# Designing a minibinder against 5-carboxymethyl-2-hydroxymuconate Delta-isomerase

The target was 5-carboxymethyl-2-hydroxymuconate Delta-isomerase from Gammaproteobacteria.

Target sequence: MPHLIVEYSAGLDAQLAIERVLDALGEAAAESGVMQRRDIKLRAIPYSHFRLLDGGDAFVHVTARLLSGRSDAQKLQLSSRLRECLASMLTHVHSISVEIVDMHAPSYLKRLL

Starting binder sequence: SLSSLEGMSPALQELYLKNIYEAALEALAKEKGFESPEEVLAKMSPEEIMEKFMQVAEQWEND

Co-folded model of the target and the binder:
């Protein structure tokens, strides 16, 4: 159910680091206490073309999509945990941001084998 | 049952159950039009709160 989507600025160093970032985000999310480890799905996509209008040269943005039913405080604790995870690993990345988004529970469907 | 506790450390289990409880109080406050979870504790019975806790727990397990 939880989908963690990592969008980031392309670069050779970023490509080598992204697998470690996905592993660490998965662990941070699993340890957050608001979801089950078995439900967590992570993926990352690099952007070859981007602009940061403050002049920065790199970014990482994580969108964590959860079904509704977590409190605002729980969502903030999750985003804080994920941001701290990213910041500790990506000390050279100019912009790090995390957003928690509620999915529409009545229309969310999944099929697992 | 709460099969999601399987494989969690005791500390993580405690956090997970605490978070379900807090979500249940928040949901009841919203449903009743209360200003805060504290009003739920003041105005609702332990039985009503436990029922909501179990509902939320099942929902999180089946997410």
């Amino acid at each position: 159910m939880p989908h963690l989507i990592v969008e980031y600025s392309a670069g050779l160093d970023a490509q080598l680091a992204i697998e470690r970032v996905l592993d660490a985000l998965g662990e941070a999310a699993a340890e957050s206490g608001v979801m089950q480890r078995r439900d967590i799905k992570l993926r990352a996509i690099p952007y070859s073309h981007f602009r940061l209008l403050d002049g920065g040269d790199a970014f990482v943005h994580v969108t964590a999509r959860l079904l509704s039913g977590r409190s605002d405080a729980q969502k903030l604790q999750l985003s804080s945990r994920l941001r701290e995870c990213l910041a500790s690993m990506l000390t050279h990345v100019h912009s790090i941001s995390v957003e928690i988004v509620d999915m529409h529970a009545p229309s969310y469907l999944k099929r697992l084998l | 049952s709460l099969s999601s506790l399987e494989g969690m450390s005791p500390a993580l289990q405690e956090l997970y159950l605490k978070n379900i409880y807090e979500a249940a109080l928040e949901a009841l406050a919203k449903e009743k039009g209360f200003e805060s979870p504290e009003e739920v504790l003041a105005k609702m019975s332990p039985e009503e709160i436990m029922e909501k806790f179990m509902q939320v727990a099942e929902q999180w397990e089946n997410d």

All structures and changes in binding were computed predictions, not laboratory measurements.

## The second helix and the C-terminal end

The first variant had serine in place of Asn19 and leucine in place of Trp60. Asn19 had hydrogen-bonded to the target's Gly33 and Gln74, while Trp60 had rested against target Val34 and Arg70. Computed binding went down sharply. No reliable pose emerged; smaller side chains may have left gaps, but the two effects could not be separated.

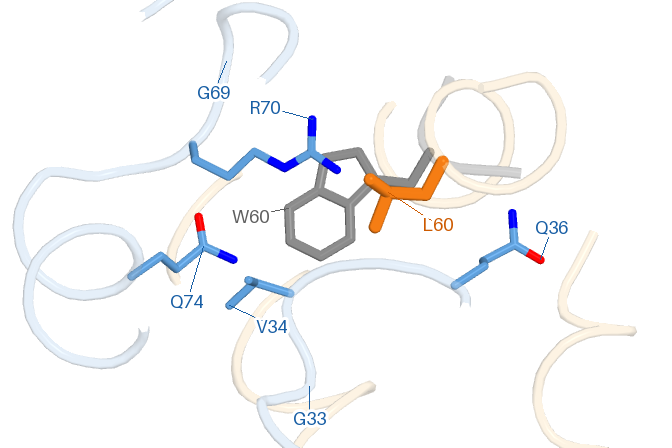
Leucine (orange) in place of Trp60 (gray), with target residues including Val34, Gln36 and Arg70 in blue. Only one of the repeated predictions is pictured each time, with dashes for its possible hydrogen bonds; the text counts only contacts that most of the models share.

Next came isoleucine in place of Glu26, which had touched target Ser71, and valine in place of Asp63, which had formed a salt bridge with target Arg70. The predicted loss was large. The binder could not be placed confidently, perhaps partly because valine cannot pair with arginine's charge.

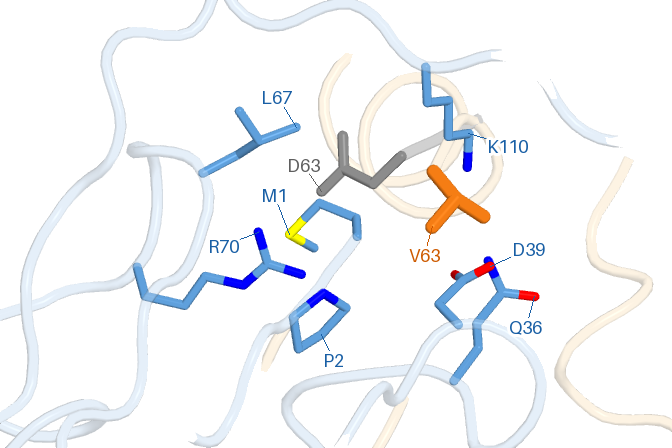
Valine in place of Asp63, overlaid on the baseline pose, with target Met1, Leu67, Arg70 and Lys110.

Glycine in place of Leu12 and asparagine in place of Leu15 changed residues that had lain against the target's Glu31 and Gly33, respectively. The pair came out ahead in the prediction and became the baseline. Asn15 hydrogen-bonded to the backbone of target Glu31, while Gly12 only grazed the surface. Binder Ser9 also bonded to Glu31 and binder Tyr16 reached target Met35 and Gln36, although some contacts elsewhere disappeared. Less bulk and an added amide may have let the helix settle against the target's backbone.

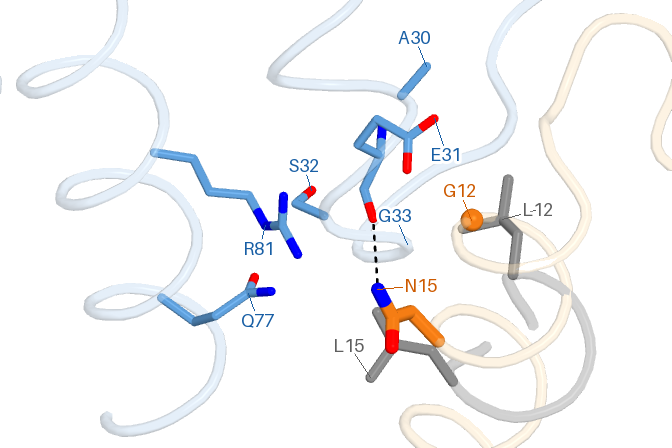
Glycine in place of Leu12 and asparagine in place of Leu15, with target Ala30, Glu31 and Gly33.

Alanine in place of Glu6 was combined with tyrosine in place of Asn19. Glu6 had brushed target Arg37; Asn19 had hydrogen-bonded to the backbone of target Ser32 and Gly33. Predicted binding was greatly reduced. There was no dependable pose, but a bulky ring would plausibly struggle to reproduce the small amide's bonds.

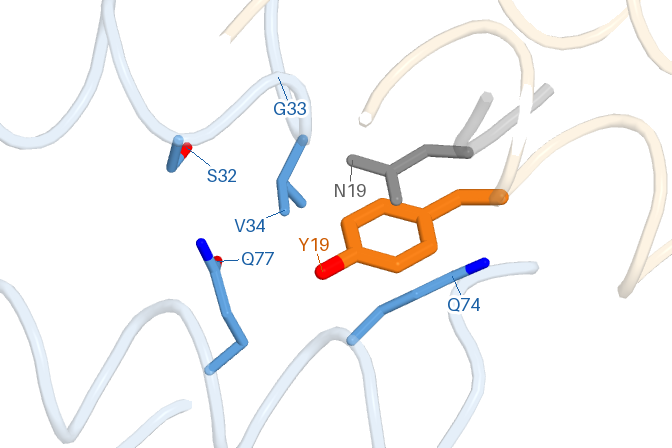
Tyrosine in place of Asn19, with target Ser32, Gly33 and Gln74.

Threonine in place of Tyr16 removed a ring that had covered the target's Gly33, Met35 and Gln36. This mutation alone was predicted to be very damaging. The pose became uncertain, and threonine was probably too short to span that loop.

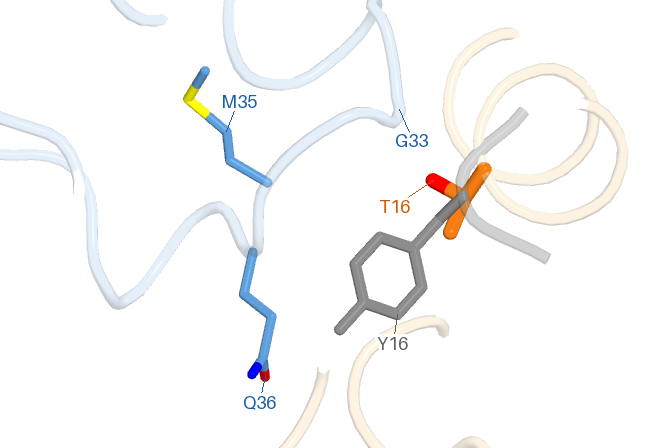
Threonine in place of Tyr16, with target Gly33, Met35 and Gln36.

Isoleucine in place of the same Tyr16 came with aspartate in place of Glu61, whose backbone had hydrogen-bonded to target Gln36. The variant fell far behind in the prediction and had no convincing pose. Both replacements of Tyr16 were consistent with a need for a broad, flat ring, though Asp61 may have contributed here.

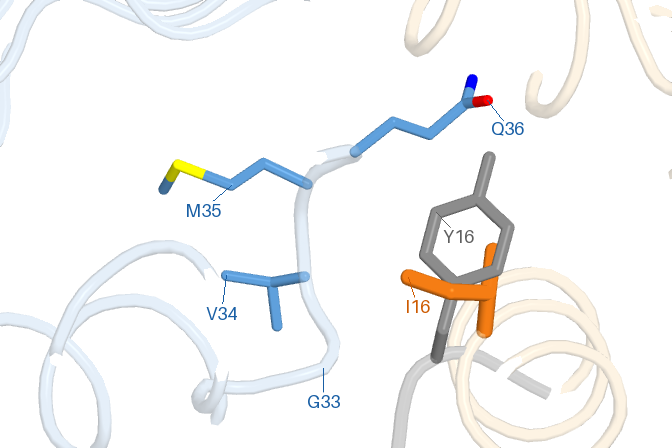
Isoleucine in place of Tyr16, with target Gly33 through Gln36.

## The N-terminal region and the second helix

Aspartate in place of Gly7 added a side chain where the binder had only skimmed target Arg37. Computed binding went up, and the mutation joined the baseline. Asp7 lay against Arg37 and formed a salt bridge with it, so charge pairing was the likely benefit.

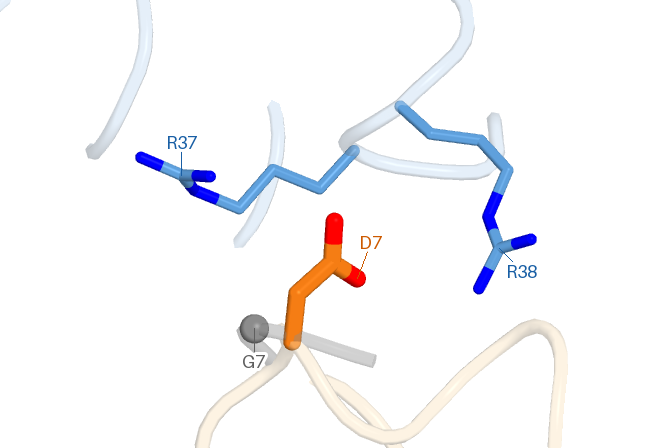
Aspartate in place of Gly7, with target Arg37 and Arg38.

Leucine in place of Asp7, the partner of target Arg37, was then tried with aspartate in place of Glu26, which had lightly touched target Ser71. A large predicted loss followed. Leu7 leaned on target Arg38 instead, and Asp26 had no lasting contact. Losing the salt bridge seemed the likelier cause.

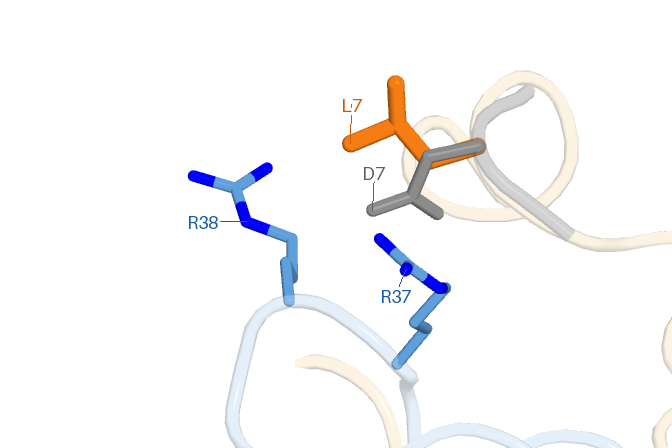
Leucine in place of Asp7, with target Arg37 and Arg38.

Another variant put glutamate in place of Asn19 and tyrosine in place of Ala23. Asn19 had bonded to the target's Ser32, Gly33 and Gln74, and Ala23 had grazed its Gly69 and Gln74. Predicted binding was much reduced. Glu19 bonded to target Gln74 and Gln77, and Tyr23 met target Gly69 and Arg70, but the bonds to Ser32 and Gly33 vanished, as did binder Asp7's salt bridge. The new contacts apparently could not replace the old.

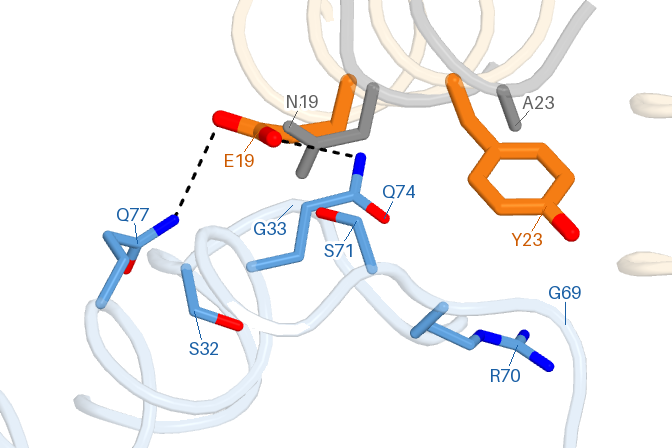
Glutamate in place of Asn19 and tyrosine in place of Ala23, with target Gly33, Gly69, Arg70, Gln74 and Gln77.

Arginine in place of Ser3 altered a residue that had scarcely reached target Arg38. It was predicted to be tolerated, with binding about unchanged, and was not kept. Arg3 made no persistent contact, which probably explained the indifference.

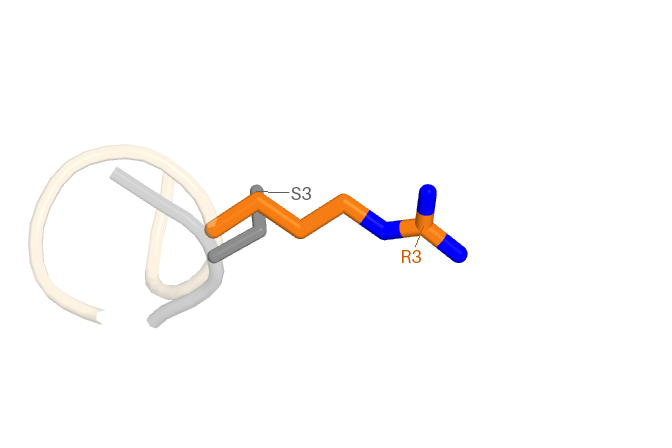
Arginine in place of Ser3, with no target residue close enough to be drawn.

Glutamine in place of Ser3 and threonine in place of Ala23 changed two faint contacts, the first with target Arg38 and the second with target Gly69 and Gln74. The combination was predicted to be advantageous, and both mutations entered the baseline. Gln3 found no steady partner, whereas Thr23 hydrogen-bonded to target Gln74. That bond was the more plausible source of the gain, although Thr23 was not introduced alone.

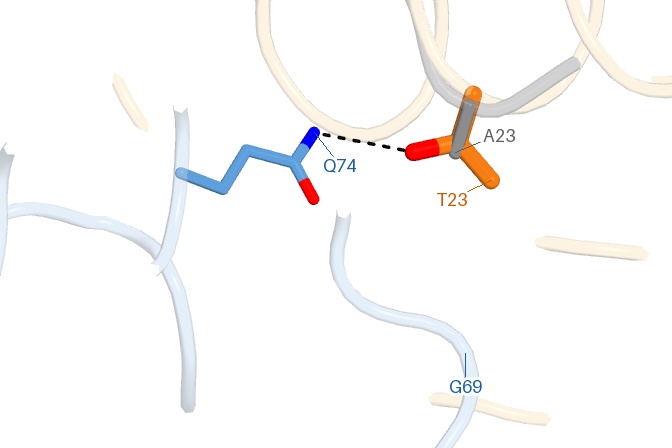
Threonine in place of Ala23, with target Gly69 and Gln74.

## Around the target's Gln36 and Arg70 loops

Glutamate in place of Trp60 was paired with glutamine in place of Asn62. Trp60 had nestled against the target's Val34, Arg70 and Gln74, while Asn62 had brushed its Lys110. Computed binding went down steeply. No trustworthy pose remained. As with leucine earlier, the loss of tryptophan's broad ring was a reasonable suspect.

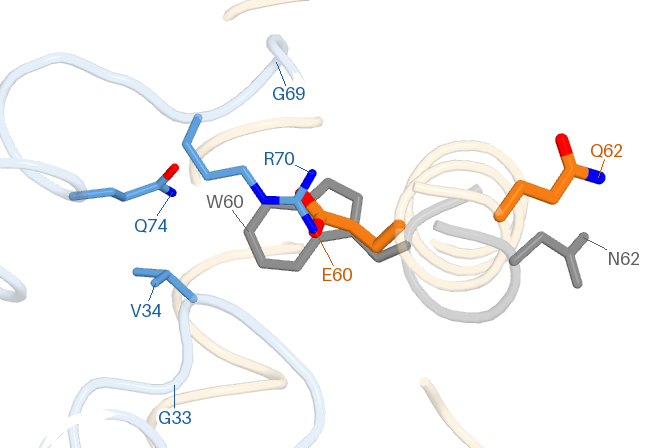
Glutamate in place of Trp60 and glutamine in place of Asn62, overlaid on the baseline pose, with target Val34, Arg70 and Gln74.

Phenylalanine in place of Leu5 and isoleucine in place of Ala11 enlarged residues that had just reached target Gln36 and Glu31, respectively. The pair came out far behind in the prediction. Neither side chain engaged firmly. Binder Ser1 gained hydrogen bonds, but binder Asp7 and Ser9 lost their links to target Arg37 and Glu31, suggesting that the added bulk had shifted their loop.

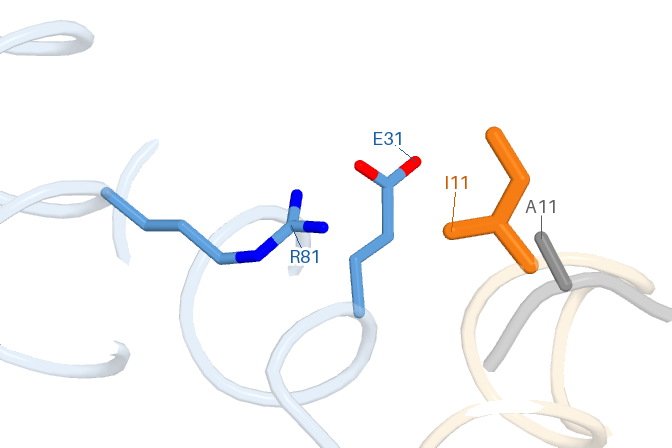
Isoleucine in place of Ala11, with target Glu31 and Arg81.

Lysine in place of Glu61 reversed the charge of a residue bonded through its backbone to target Gln36. The result was a large predicted loss. That bond survived and other contacts appeared, so the contacts did not explain the outcome. Repulsion from nearby target Arg38 was one possibility.

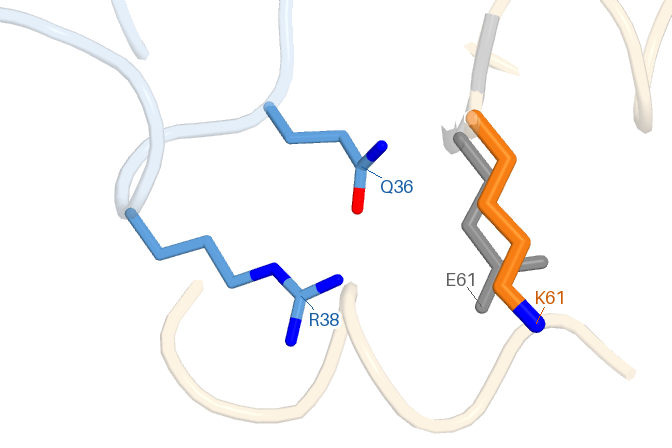
Lysine in place of Glu61, with target Gln36 and Arg38.

Proline in place of Asp7 and glutamine in place of Asp63 changed the salt-bridge partners of target Arg37 and Arg70. Together they were predicted to be highly damaging. Pro7 had no stable contact, while Gln63 stayed against target Met1 and Leu67 and hydrogen-bonded to Arg70. Neutral contacts seemed a poor exchange for the charge pairs.

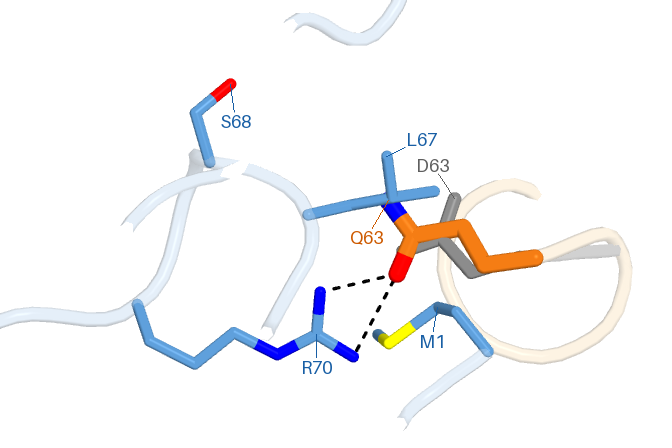
Glutamine in place of Asp63, with target Met1, Leu67 and Arg70.

Valine in place of Glu61 revisited the residue whose backbone bonded to target Gln36. Predicted binding was strongly reduced. Val61 only grazed target Gln36 and Asp39, and despite new contacts elsewhere, binder Asn19 lost its bond to target Ser32. Valine and lysine both removed a negative charge, a possible common cause.

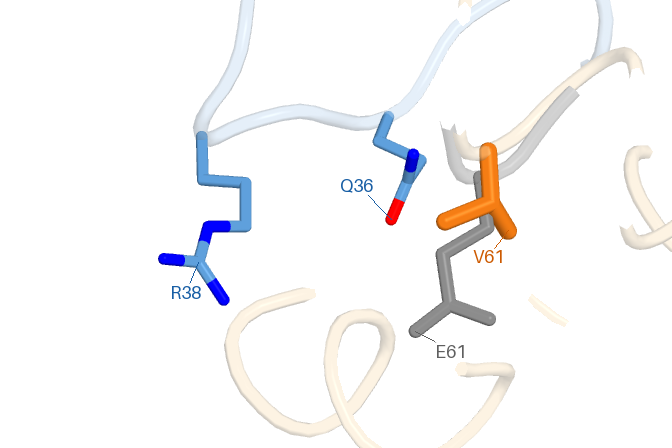
Valine in place of Glu61, with target Gln36 and Arg38.

Glutamine in place of Thr23 lengthened the side chain that had bonded to target Gln74. Computed binding went down, though less steeply than in the other losses. Gln23 bonded to the backbone of target Gly69 instead, suggesting that a short hydroxyl directed at Gln74 suited this site better.

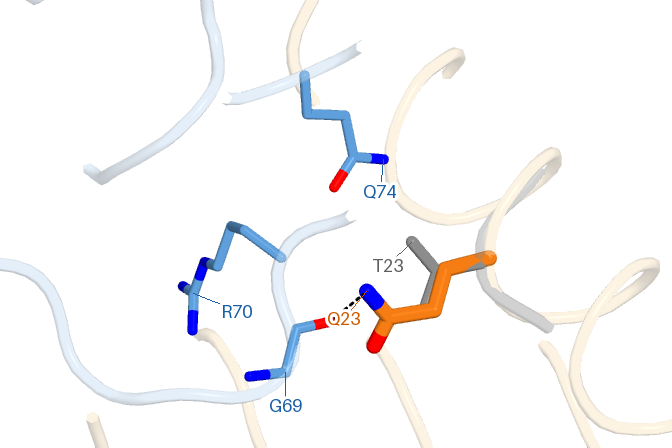
Glutamine in place of Thr23, with target Gly69, Arg70 and Gln74.

Histidine in place of Glu61 and leucine in place of Asp63 replaced the acidic residues that had engaged target Gln36 and Arg70. The predicted loss was severe. No reliable pose was found, but the outcome agreed with a preference for negative charge at this end of the binder.

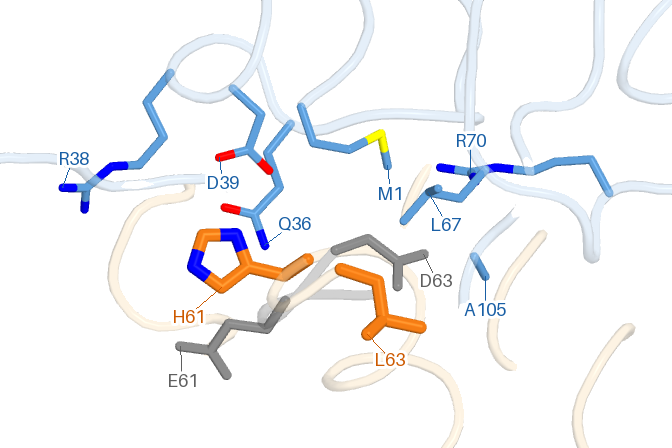
Histidine in place of Glu61 and leucine in place of Asp63, with target Met1, Gln36, Arg38, Leu67 and Arg70.

## The whole interface

The best design carried Gln3, Asp7, Gly12, Asn15 and Thr23. Its interface was confidently modelled, and its predicted binding was greatly improved over the start.

Final binder sequence: SLQSLEDMSPAGQENYLKNIYETALEALAKEKGFESPEEVLAKMSPEEIMEKFMQVAEQWEND

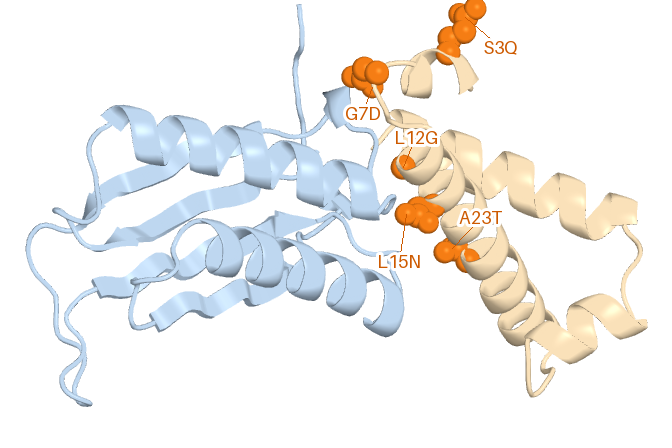
The final complex, with the target pale blue, the binder pale orange and side chains that differ from the start as orange spheres.

The predictions favored compact polar side chains along the binder's second helix: asparagines at 15 and 19 to bond with the target backbone from Glu31 to Gly33, and threonine at 23 for target Gln74, together with glycine at 12. They favored aromatic rings at binder positions 16, over target Gly33, Met35 and Gln36, and 60, against target Val34, Arg70 and Gln74. They also favored acidic residues: aspartates at 7 and 63 opposite target Arg37 and Arg70, and glutamate at 61. Single mutations supported the choices at 7, 16, 23 and 61, while the others rested on paired changes. Position 3 appeared permissive.

By the same predictions, the changes to avoid were removing those negative charges, replacing either ring, substituting Asn19, lengthening residue 23, and adding bulk on both sides of the binder's Asp7 loop.